The surface our binder covers is made of loops. A histidine, a tryptophan and a proline sit in a row near the target's N-terminus, and other loops add a second tryptophan and a mix of acidic and basic side chains. They belong to a pentapeptide repeat-containing protein from Streptomyces.

Here is the target, which may be one domain of that protein: MSTSPAPARRPHWPHCRRGADPTTDPVGCCGIHVPGYTTCLAHLDDRGRNTYLASLTPGADIDHRGTPFTQNLLQSLLRSLRDPTTGKPHLGKAWFSRATFTGPAHFDGARFAGGALFHEATFTHDARFDSVTFSDHAEFGGGDLHGRRHVQRGDVREGRRVPRGEVRQ

And here is our starting binder, a nanobody of 118 residues: EVQLVESGGGLVQPGGSLRLSCAASDYTFSNYDMGWYRQAPGKGREFVAAILFTGLTDYADSVKGRFTISRDNSKNTVYLQMNSLRAEDTAVYYCAAYSPRTDEVAYWGQGTQVTVSS

In silico complex, binder last:
């Protein structure tokens, strides 16, 4: 009776809908559309994904709420945002609320210059934030953690809402 | 605590146009996704349109091609341009601001009445 997973809550954003079924999963994939496309980053074809990733520059604002990230997809995104002077990812606002990370999620050394939102994100493996800088608000919480999450204290210029957790260097 | 004040409602003939405005009190308005909902008499509140902080838009199927949502962050205002109005568009229209944290509407306006009748 209550052993089946509840259907996903419909997001208010235009979402991918991959795998939607009117009877069993009317929402489908909740990943926000990539601008100019009707799917999320995870479900773009290779040409669309490469076009989007090539358009990114270090410090860009990104919005991938609800998107299902493999390890490789996350690595590709962060590489596209790499600051050539530091060799590390540099993001503006970075909205990952309700995203899922189905492999190790390595954000090590990243700089978030804007608000970093991970509310209701699911990490099925380790999530690493070693040496990360949050220059603005960082929000975690309400998500499922299946692996270890490593949040190192970084430079925070304003309020930070980082869940307490195990910290590794 | 965002206050949302709608304006621009009124009585209009079928096929006519109206433009609704929603002024927000919060100077961090540019960080909010915004939306419009409507409620016809005796019915539940239904989604009409949303505009994300990035400018990306979404519409209910019933209004696609007729309604356009837009925002002007310098004026803390979101707009709904309603064209080709039909009797079934008659409703109270509510502005909404979504919580960036929970994906739920955090703030509602008081609503503005739109009546489409000949």
């Amino acid at each position: 009776m209550s052993t089946s997973p509840a259907p996903a809550r419909r997001p208010h954003w235009p979402h991918c809908r991959r795998g939607a079924d009117p009877t069993t999963d009317p929402v489908g994939c909740c990943g926000i559309h990539v601008p100019g496309y009707t799917t999320c980053l995870a479900h773009l074809d290779d040409r669309g994904r490469n076009t989007y990733l090539a358009s990114l520059t270090p410090g860009a604002d990104i919005d991938h709420r609800g998107t299902p990230f493999t390890q490789n997809l996350l690595q590709s995104l962060l590489r596209s945002l790499r600051d050539p002077t530091t060799g590390k990812p540099h993001l503006g606002k970075a909205w990952f609320s309700r995203a899922t990370f189905t492999g190790p999620a390595h954000f090590d050394g990243a700089r978030f210059a804007g608000g970093a939102l991970f509310h209701e994100a699911t990490f099925t493996h380790d999530a690493r934030f070693d040496s990360v800088t949050f220059s603005d608000h960082a929000e975690f919480g309400g998500g499922d953690l299946h692996g270890r999450r490593h949040v190192q204290r970084g430079d925070v210029r304003e309020g930070r809402r980082v869940p307490r957790g195990e910290v590794r260097q | 605590e965002v206050q949302l004040v709608e304006s621009g409602g009124g009585l209009v003939q079928p096929g006519g146009s109206l433009r609704l405005s929603c002024a927000a009190s919060d100077y961090t308005f540019s960080n909010y996704d915004m939306g419009w909902y409507r409620q016809a008499p005796g019915k539940g509140r239904e989604f009409v349109a949303a505009i994300l902080f990035t400018g990306l838009t979404d519409y209910a199927d019933s209004v696609k091609g007729r309604f356009t949502i837009s925002r002007d962050n310098s004026k803390n205002t979101v707009y709904l341009q309603m064209n080709s109005l039909r009797a079934e568009d008659t409703a109270v229209y509510y502005c909404a601001a979504y919580s960036p944290r929970t994906d739920e509407v955090a703030y509602w306006g008081q609503g503005t009445q739109v009546t489409v009748s000949s």

We number each chain sequentially, without an antibody numbering scheme. At the start, the binder's CDR1 reaches target H12, R65 and K93. CDR2 lies over target W13, P14, I32, D63, K93 and W95, while CDR3 shares some of that surface and forms salt bridges to target R9, R98 and E139.

Every structure and binding outcome here is a model's prediction, and none has been measured. Each candidate is made from the running best and compared with it.

## Candidate 1: P100L and T102W

We begin with two mutations in CDR3, P100L and T102W, and predicted binding is weaker. Leucine rests on target W95, as proline does. At position 102, a threonine that grazes target R9 gives way to a tryptophan against target E120. The loop may miss proline's rigidity or struggle with the added bulk, but we cannot separate the two.

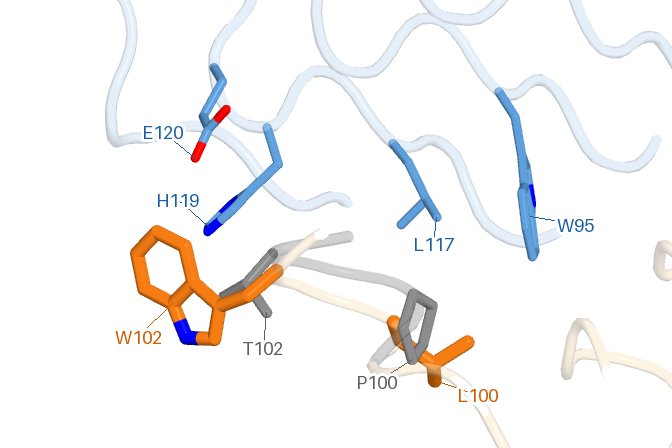
P100L and T102W beside target W95, L117, H119 and E120, with old side chains in gray, new ones in orange and target residues in blue. Dashes in these pictures mark polar contacts in a single prediction; the description keeps to bonds found in a majority of the models.

## Candidate 2: D103G

D103G, also in CDR3, leaves predicted binding about the same. The aspartate forms salt bridges with target R9 and R98, hydrogen-bonds to H12, and lies against H12 and W13. Glycine offers only a backbone hydrogen bond to H12. The contacts do not explain why so much can go at so little cost. The running best keeps its aspartate.

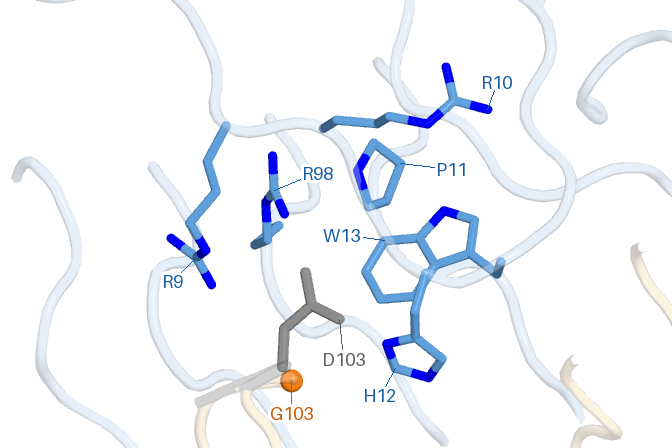
D103G with target R9, H12, W13 and R98.

## Candidate 3: Y98R

The CDR3 mutation Y98R is expected neither to help nor to hurt, and is not kept. Arginine leans on target H12 as tyrosine does. Elsewhere, binder S30 and P100 gain contacts with target K93 and L117, while binder L52 and D103 lose some around target H12 and W13. Those shifts may cancel out.

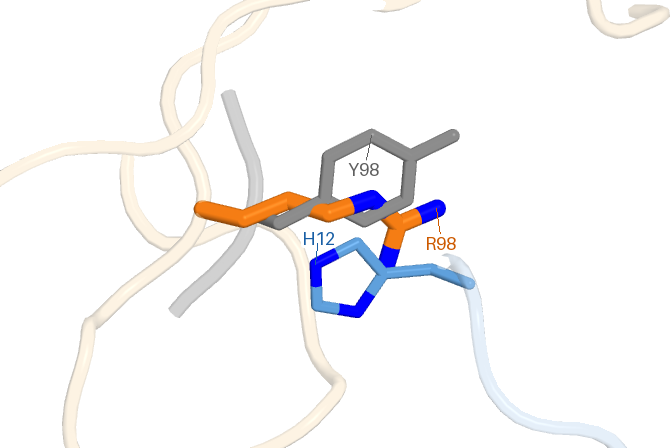
Y98R next to target H12.

## Candidate 4: R101N

With R101N in CDR3, predicted binding is weaker. Both side chains lie against target H119 and E139, but the short, neutral asparagine cannot replace arginine's salt bridge to E139. That charge pair probably matters.

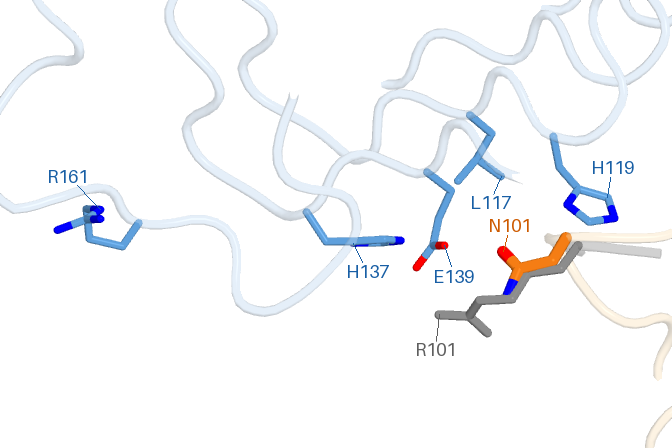
R101N with target H119, E139 and R161.

## Candidate 5: D33R

Over in CDR1, D33R is expected to hurt binding badly. The aspartate sits against target H12, hydrogen-bonds to it, and pairs with the positive charge of target R65. With arginine, the model cannot place the binder reliably, so we have no new contacts to read. A likely cause is a long, positive side chain facing another arginine.

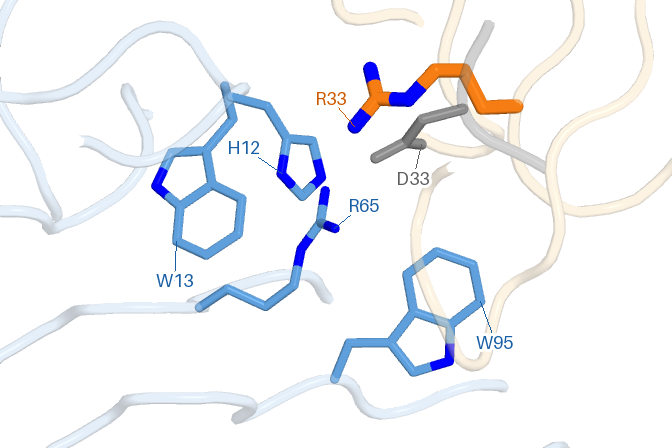
D33R among target H12, W13, R65 and W95.

## Candidate 6: L56R

L56R takes us to CDR2, and predicted binding is much weaker. Leucine lies on the ring of target P14. Arginine trades that for a hydrogen bond to the backbone of target H33, apparently a poor substitute for covering a nonpolar surface.

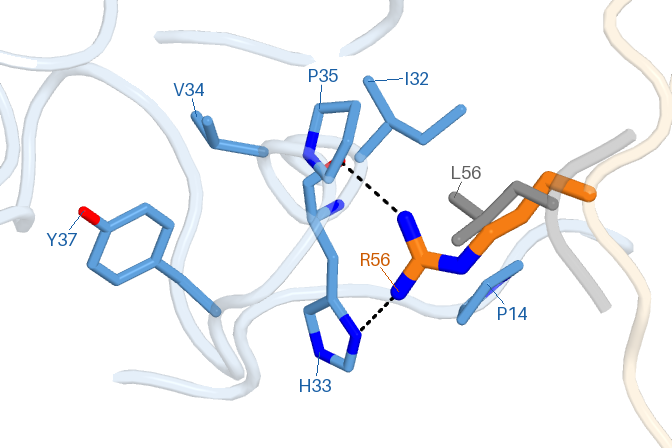
L56R near target P14, I32, H33 and P35.

## Candidate 7: D58E and Y98L

Combining D58E in CDR2 with Y98L in CDR3 weakens predicted binding. The longer glutamate stays on target P14 and reaches R10 for a salt bridge, while leucine takes tyrosine's place against target H12. Binder P100 even gains contacts with target S97 and L117. These gains do not account for the outcome, and either mutation could be responsible.

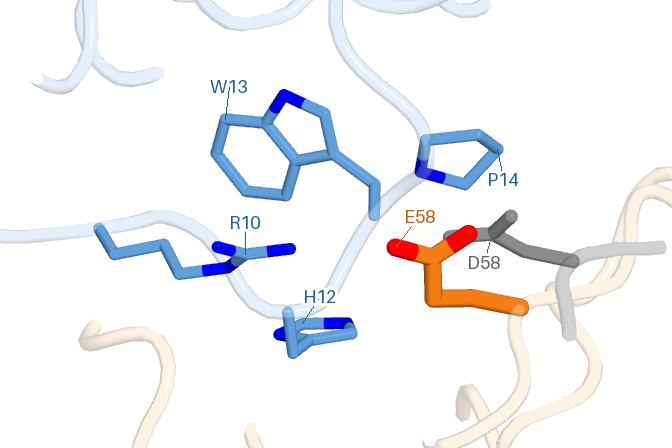
D58E with target R10, H12, W13 and P14.

## Candidate 8: L52H

Next is L52H in CDR2, where predicted binding falls sharply. Leucine nestles against target W13 and I32, both hydrophobic. With histidine, no trustworthy arrangement of the complex emerges. We can infer that a rigid, polar ring fits this space poorly.

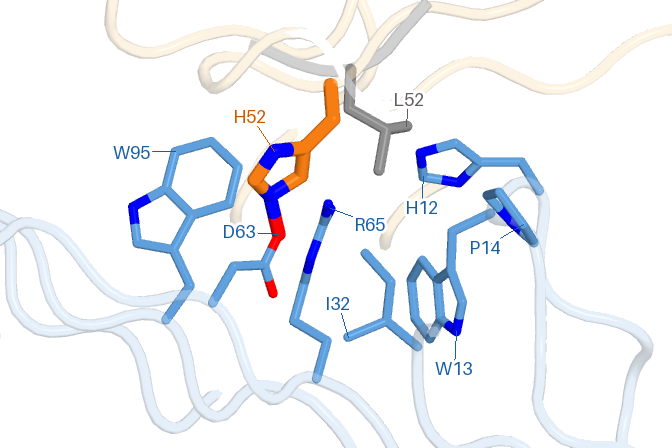
L52H among target W13, I32, D63 and R65.

## Candidate 9: L52I

At the same position, L52I makes little difference to predicted binding. Isoleucine preserves the contacts with target W13 and I32, as we might expect from an isomer of leucine, and binder L56 picks up target P35. The starting design remains the running best.

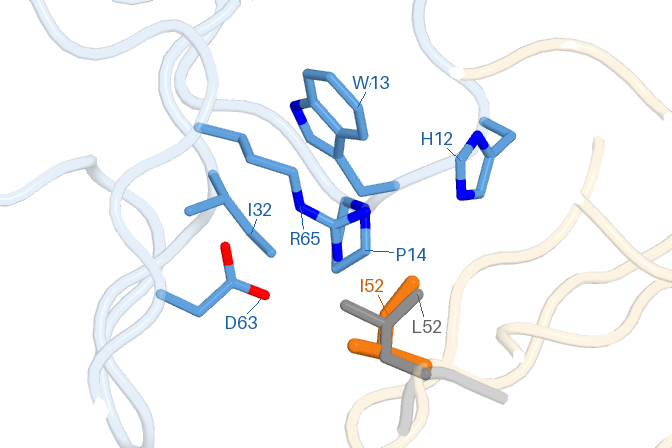
L52I beside target W13, P14 and I32.

## Candidate 10: T54R

T54R, in CDR2, leaves predicted binding essentially unchanged. Threonine only brushes target D63, whereas arginine lies along target D61 and hydrogen-bonds to its backbone. The cost of ordering a flexible side chain may offset that gain. We stay with threonine.

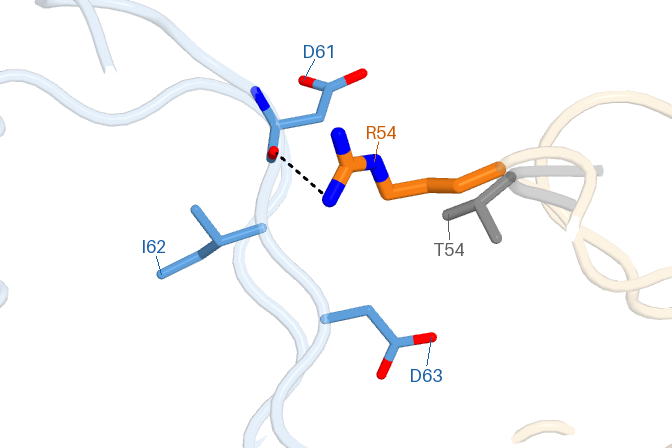
T54R with target D61, I62 and D63.

## Candidate 11: Y98F

Y98F removes a hydroxyl from CDR3, and is expected to hurt. The ring still rests on target H12, so the contacts offer no explanation. Since arginine is tolerated here, perhaps this position prefers a side chain with a polar tip.

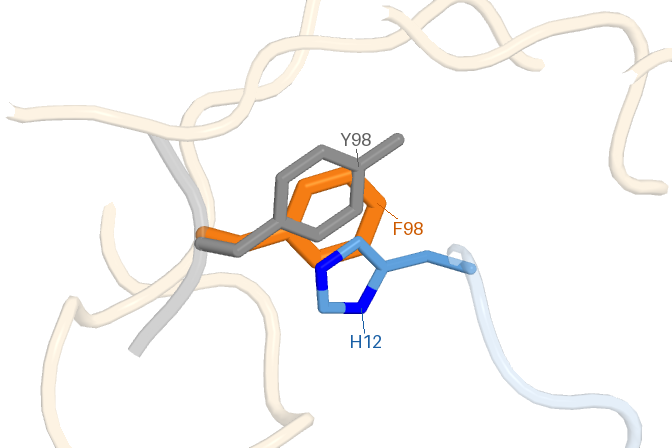
Y98F alongside target H12.

## Candidate 12: D58N

With D58N in CDR2, predicted binding is much stronger, and we have a new running best. Aspartate simply lies against target P14. Asparagine keeps that contact, adds W13, and hydrogen-bonds to the backbone of H12. Meanwhile, binder L56 gains target P35, and binder D103 no longer rests on target H12.

Why would so small a change matter? An amide can donate a hydrogen bond to a backbone carbonyl, which a charged carboxylate cannot, and it is easier to bury beside hydrophobic rings. Both effects plausibly contribute.

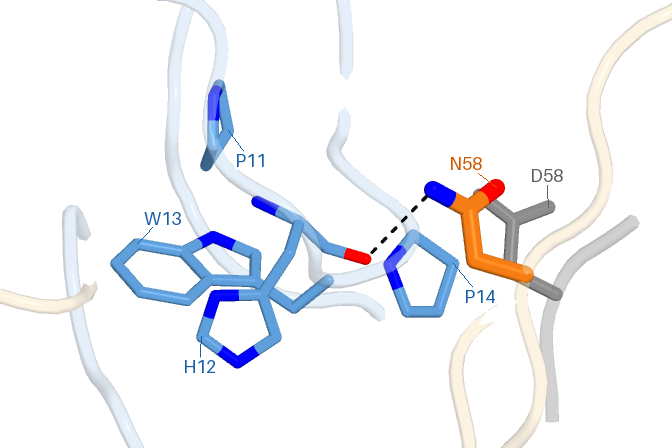
D58N with target P11, H12, W13 and P14.

## Candidate 13: Y98I and P100T

Adding the CDR3 mutations Y98I and P100T on top of D58N gives weaker predicted binding, so neither is kept. Position 98 still meets target H12, position 100 still meets target W95, and binder D103 gains hydrogen bonds to H12. Losing tyrosine's polar tip or proline's stiffness would fit what we have seen, but this pair isolates neither.

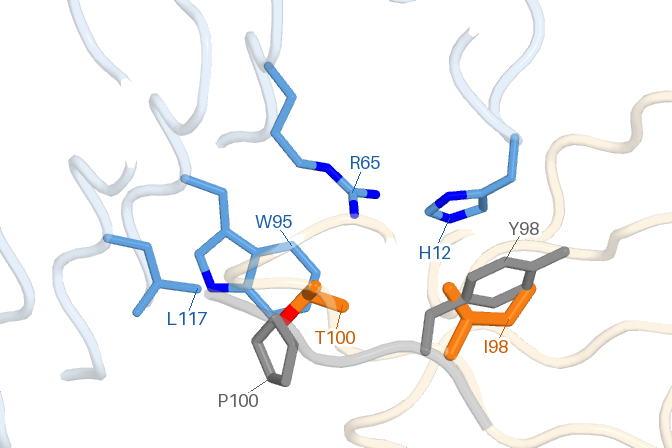
Y98I and P100T near target H12, R65, W95 and L117.

## Candidate 14: L52T

L52T, in CDR2, is expected to help, and joins D58N in the running best. Leucine in this background presses on target W13, P14 and I32. The smaller threonine only skims those residues, along with target D63 and R65, while binder L56 gains target H33.

Less direct contact is no obvious route to improvement. One reading is that a compact side chain lets the loop settle, with a hydroxyl that suits the charged neighbors. Given the histidine result, polarity alone seems insufficient.

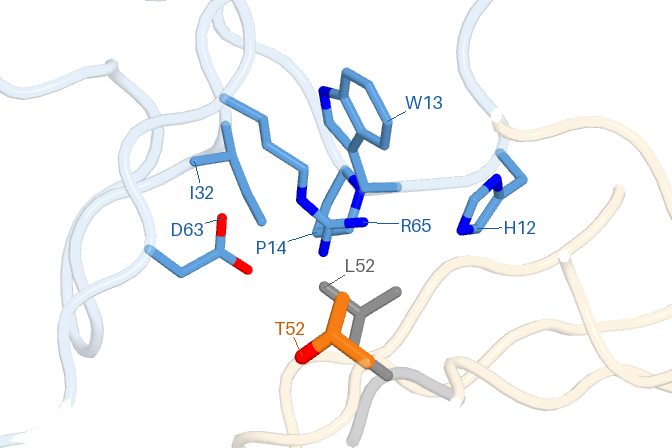
L52T among target W13, P14, I32, D63 and R65.

## Candidate 15: F53W and D103E

Now F53W in CDR2 arrives with D103E in CDR3, and predicted binding is stronger. Both are carried forward. Phenylalanine covers target D63, K93 and W95. Tryptophan extends that coverage to D61 and I62 and hydrogen-bonds to D63, presumably through its ring NH.

Glutamate retains the salt bridges to target R9 and R98 and the contact with W13. It also lies against R98, though a backbone hydrogen bond to target H12 is lost. The credit belongs to the pair, since neither mutation is tested alone.

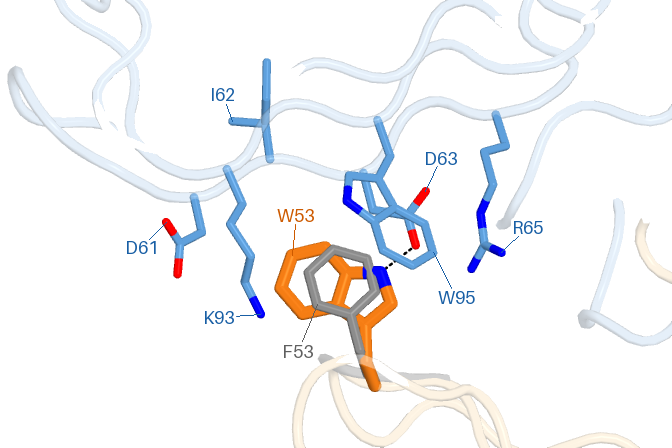
F53W with target D61, I62, D63, K93 and W95.

## Candidate 16: Y32M

For Y32M in CDR1, predicted binding holds roughly steady. Neither tyrosine nor methionine makes a lasting contact with the target, which probably explains the indifference. The running best keeps tyrosine.

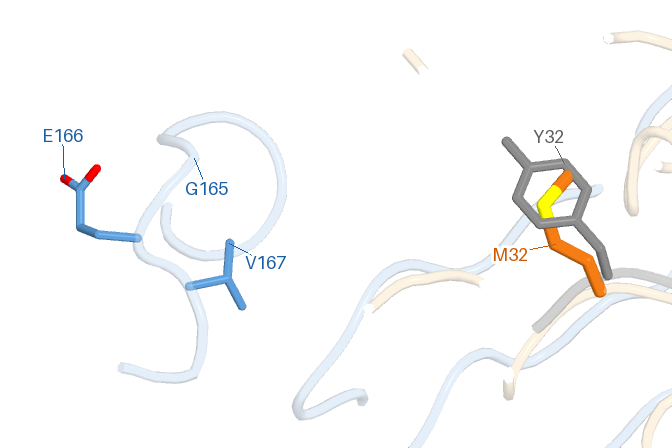
Y32M with target G165, E166 and V167.

## Candidate 17: L56V and T57D

The neighboring CDR2 mutations L56V and T57D are expected to hurt a great deal. Leucine spans target P14, I32, H33 and P35, while the shorter valine reaches only the prolines. Position 57 just grazes target P14 either way. Binder S30 gains a backbone hydrogen bond to target K93, but binder A50, N58 and E103 lose their close fit with target H12, W13 and R98, respectively. Reduced hydrophobic coverage, the new negative charge, or both may unsettle the wider interface.

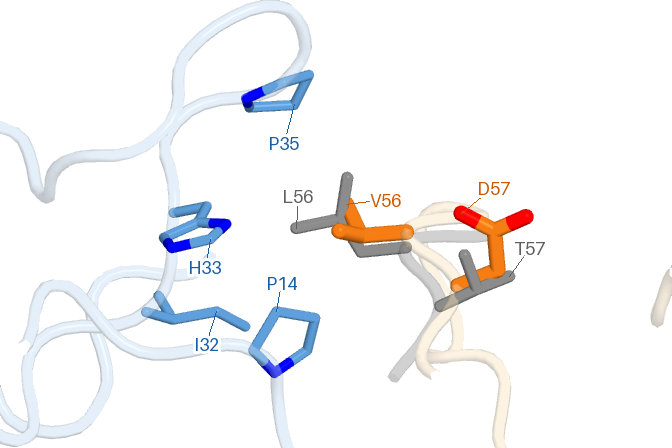
L56V and T57D near target P14, I32, H33 and P35.

## What this target wants

The best design overall is candidate 15, carrying L52T, F53W, D58N and D103E. Its predicted binding is much stronger than the starting design's, and its interface is modelled with confidence.

Here is its sequence: EVQLVESGGGLVQPGGSLRLSCAASDYTFSNYDMGWYRQAPGKGREFVAAITWTGLTNYADSVKGRFTISRDNSKNTVYLQMNSLRAEDTAVYYCAAYSPRTEEVAYWGQGTQVTVSS

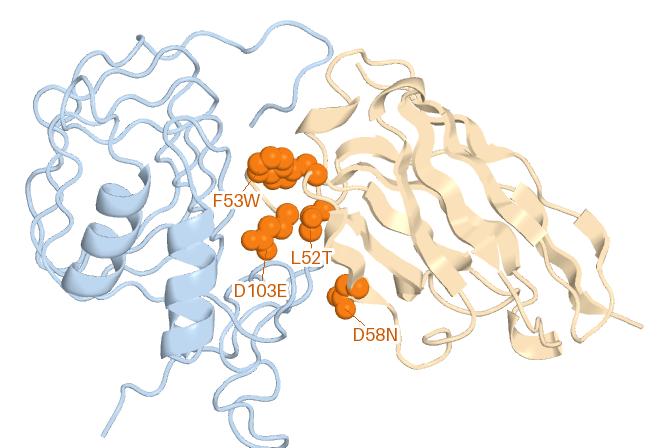
The whole final complex, with the target in pale blue, the binder in pale orange and the side chains that differ from the start as orange spheres.

In the binder's CDR2, the predictions most clearly favor a neutral amide at 58, against the target's H12 to P14 stretch. They also favor a small threonine at 52 beside target W13, and a leucine at 56 spanning target P14 and the I32 to P35 loop. Tryptophan at 53, near target D63 and W95, is favored jointly with glutamate at 103, facing target R9 and R98, although glycine at 103 is tolerated in the starting design.

Elsewhere on the binder, the predictions favor matching charges, with an acid at 33 for target R65 and an arginine at 101 for target E139. Position 98, on target H12, seems to prefer a polar tip. Proline at 100, on target W95, is worth keeping, though its replacements appear only in pairs.

They argue against arginine at binder positions 33 or 56, histidine at 52, phenylalanine at 98, asparagine at 101, and valine at 56 combined with aspartate at 57. On this surface, they reward a side chain whose size and charge suit its neighbors more reliably than one that merely adds contacts.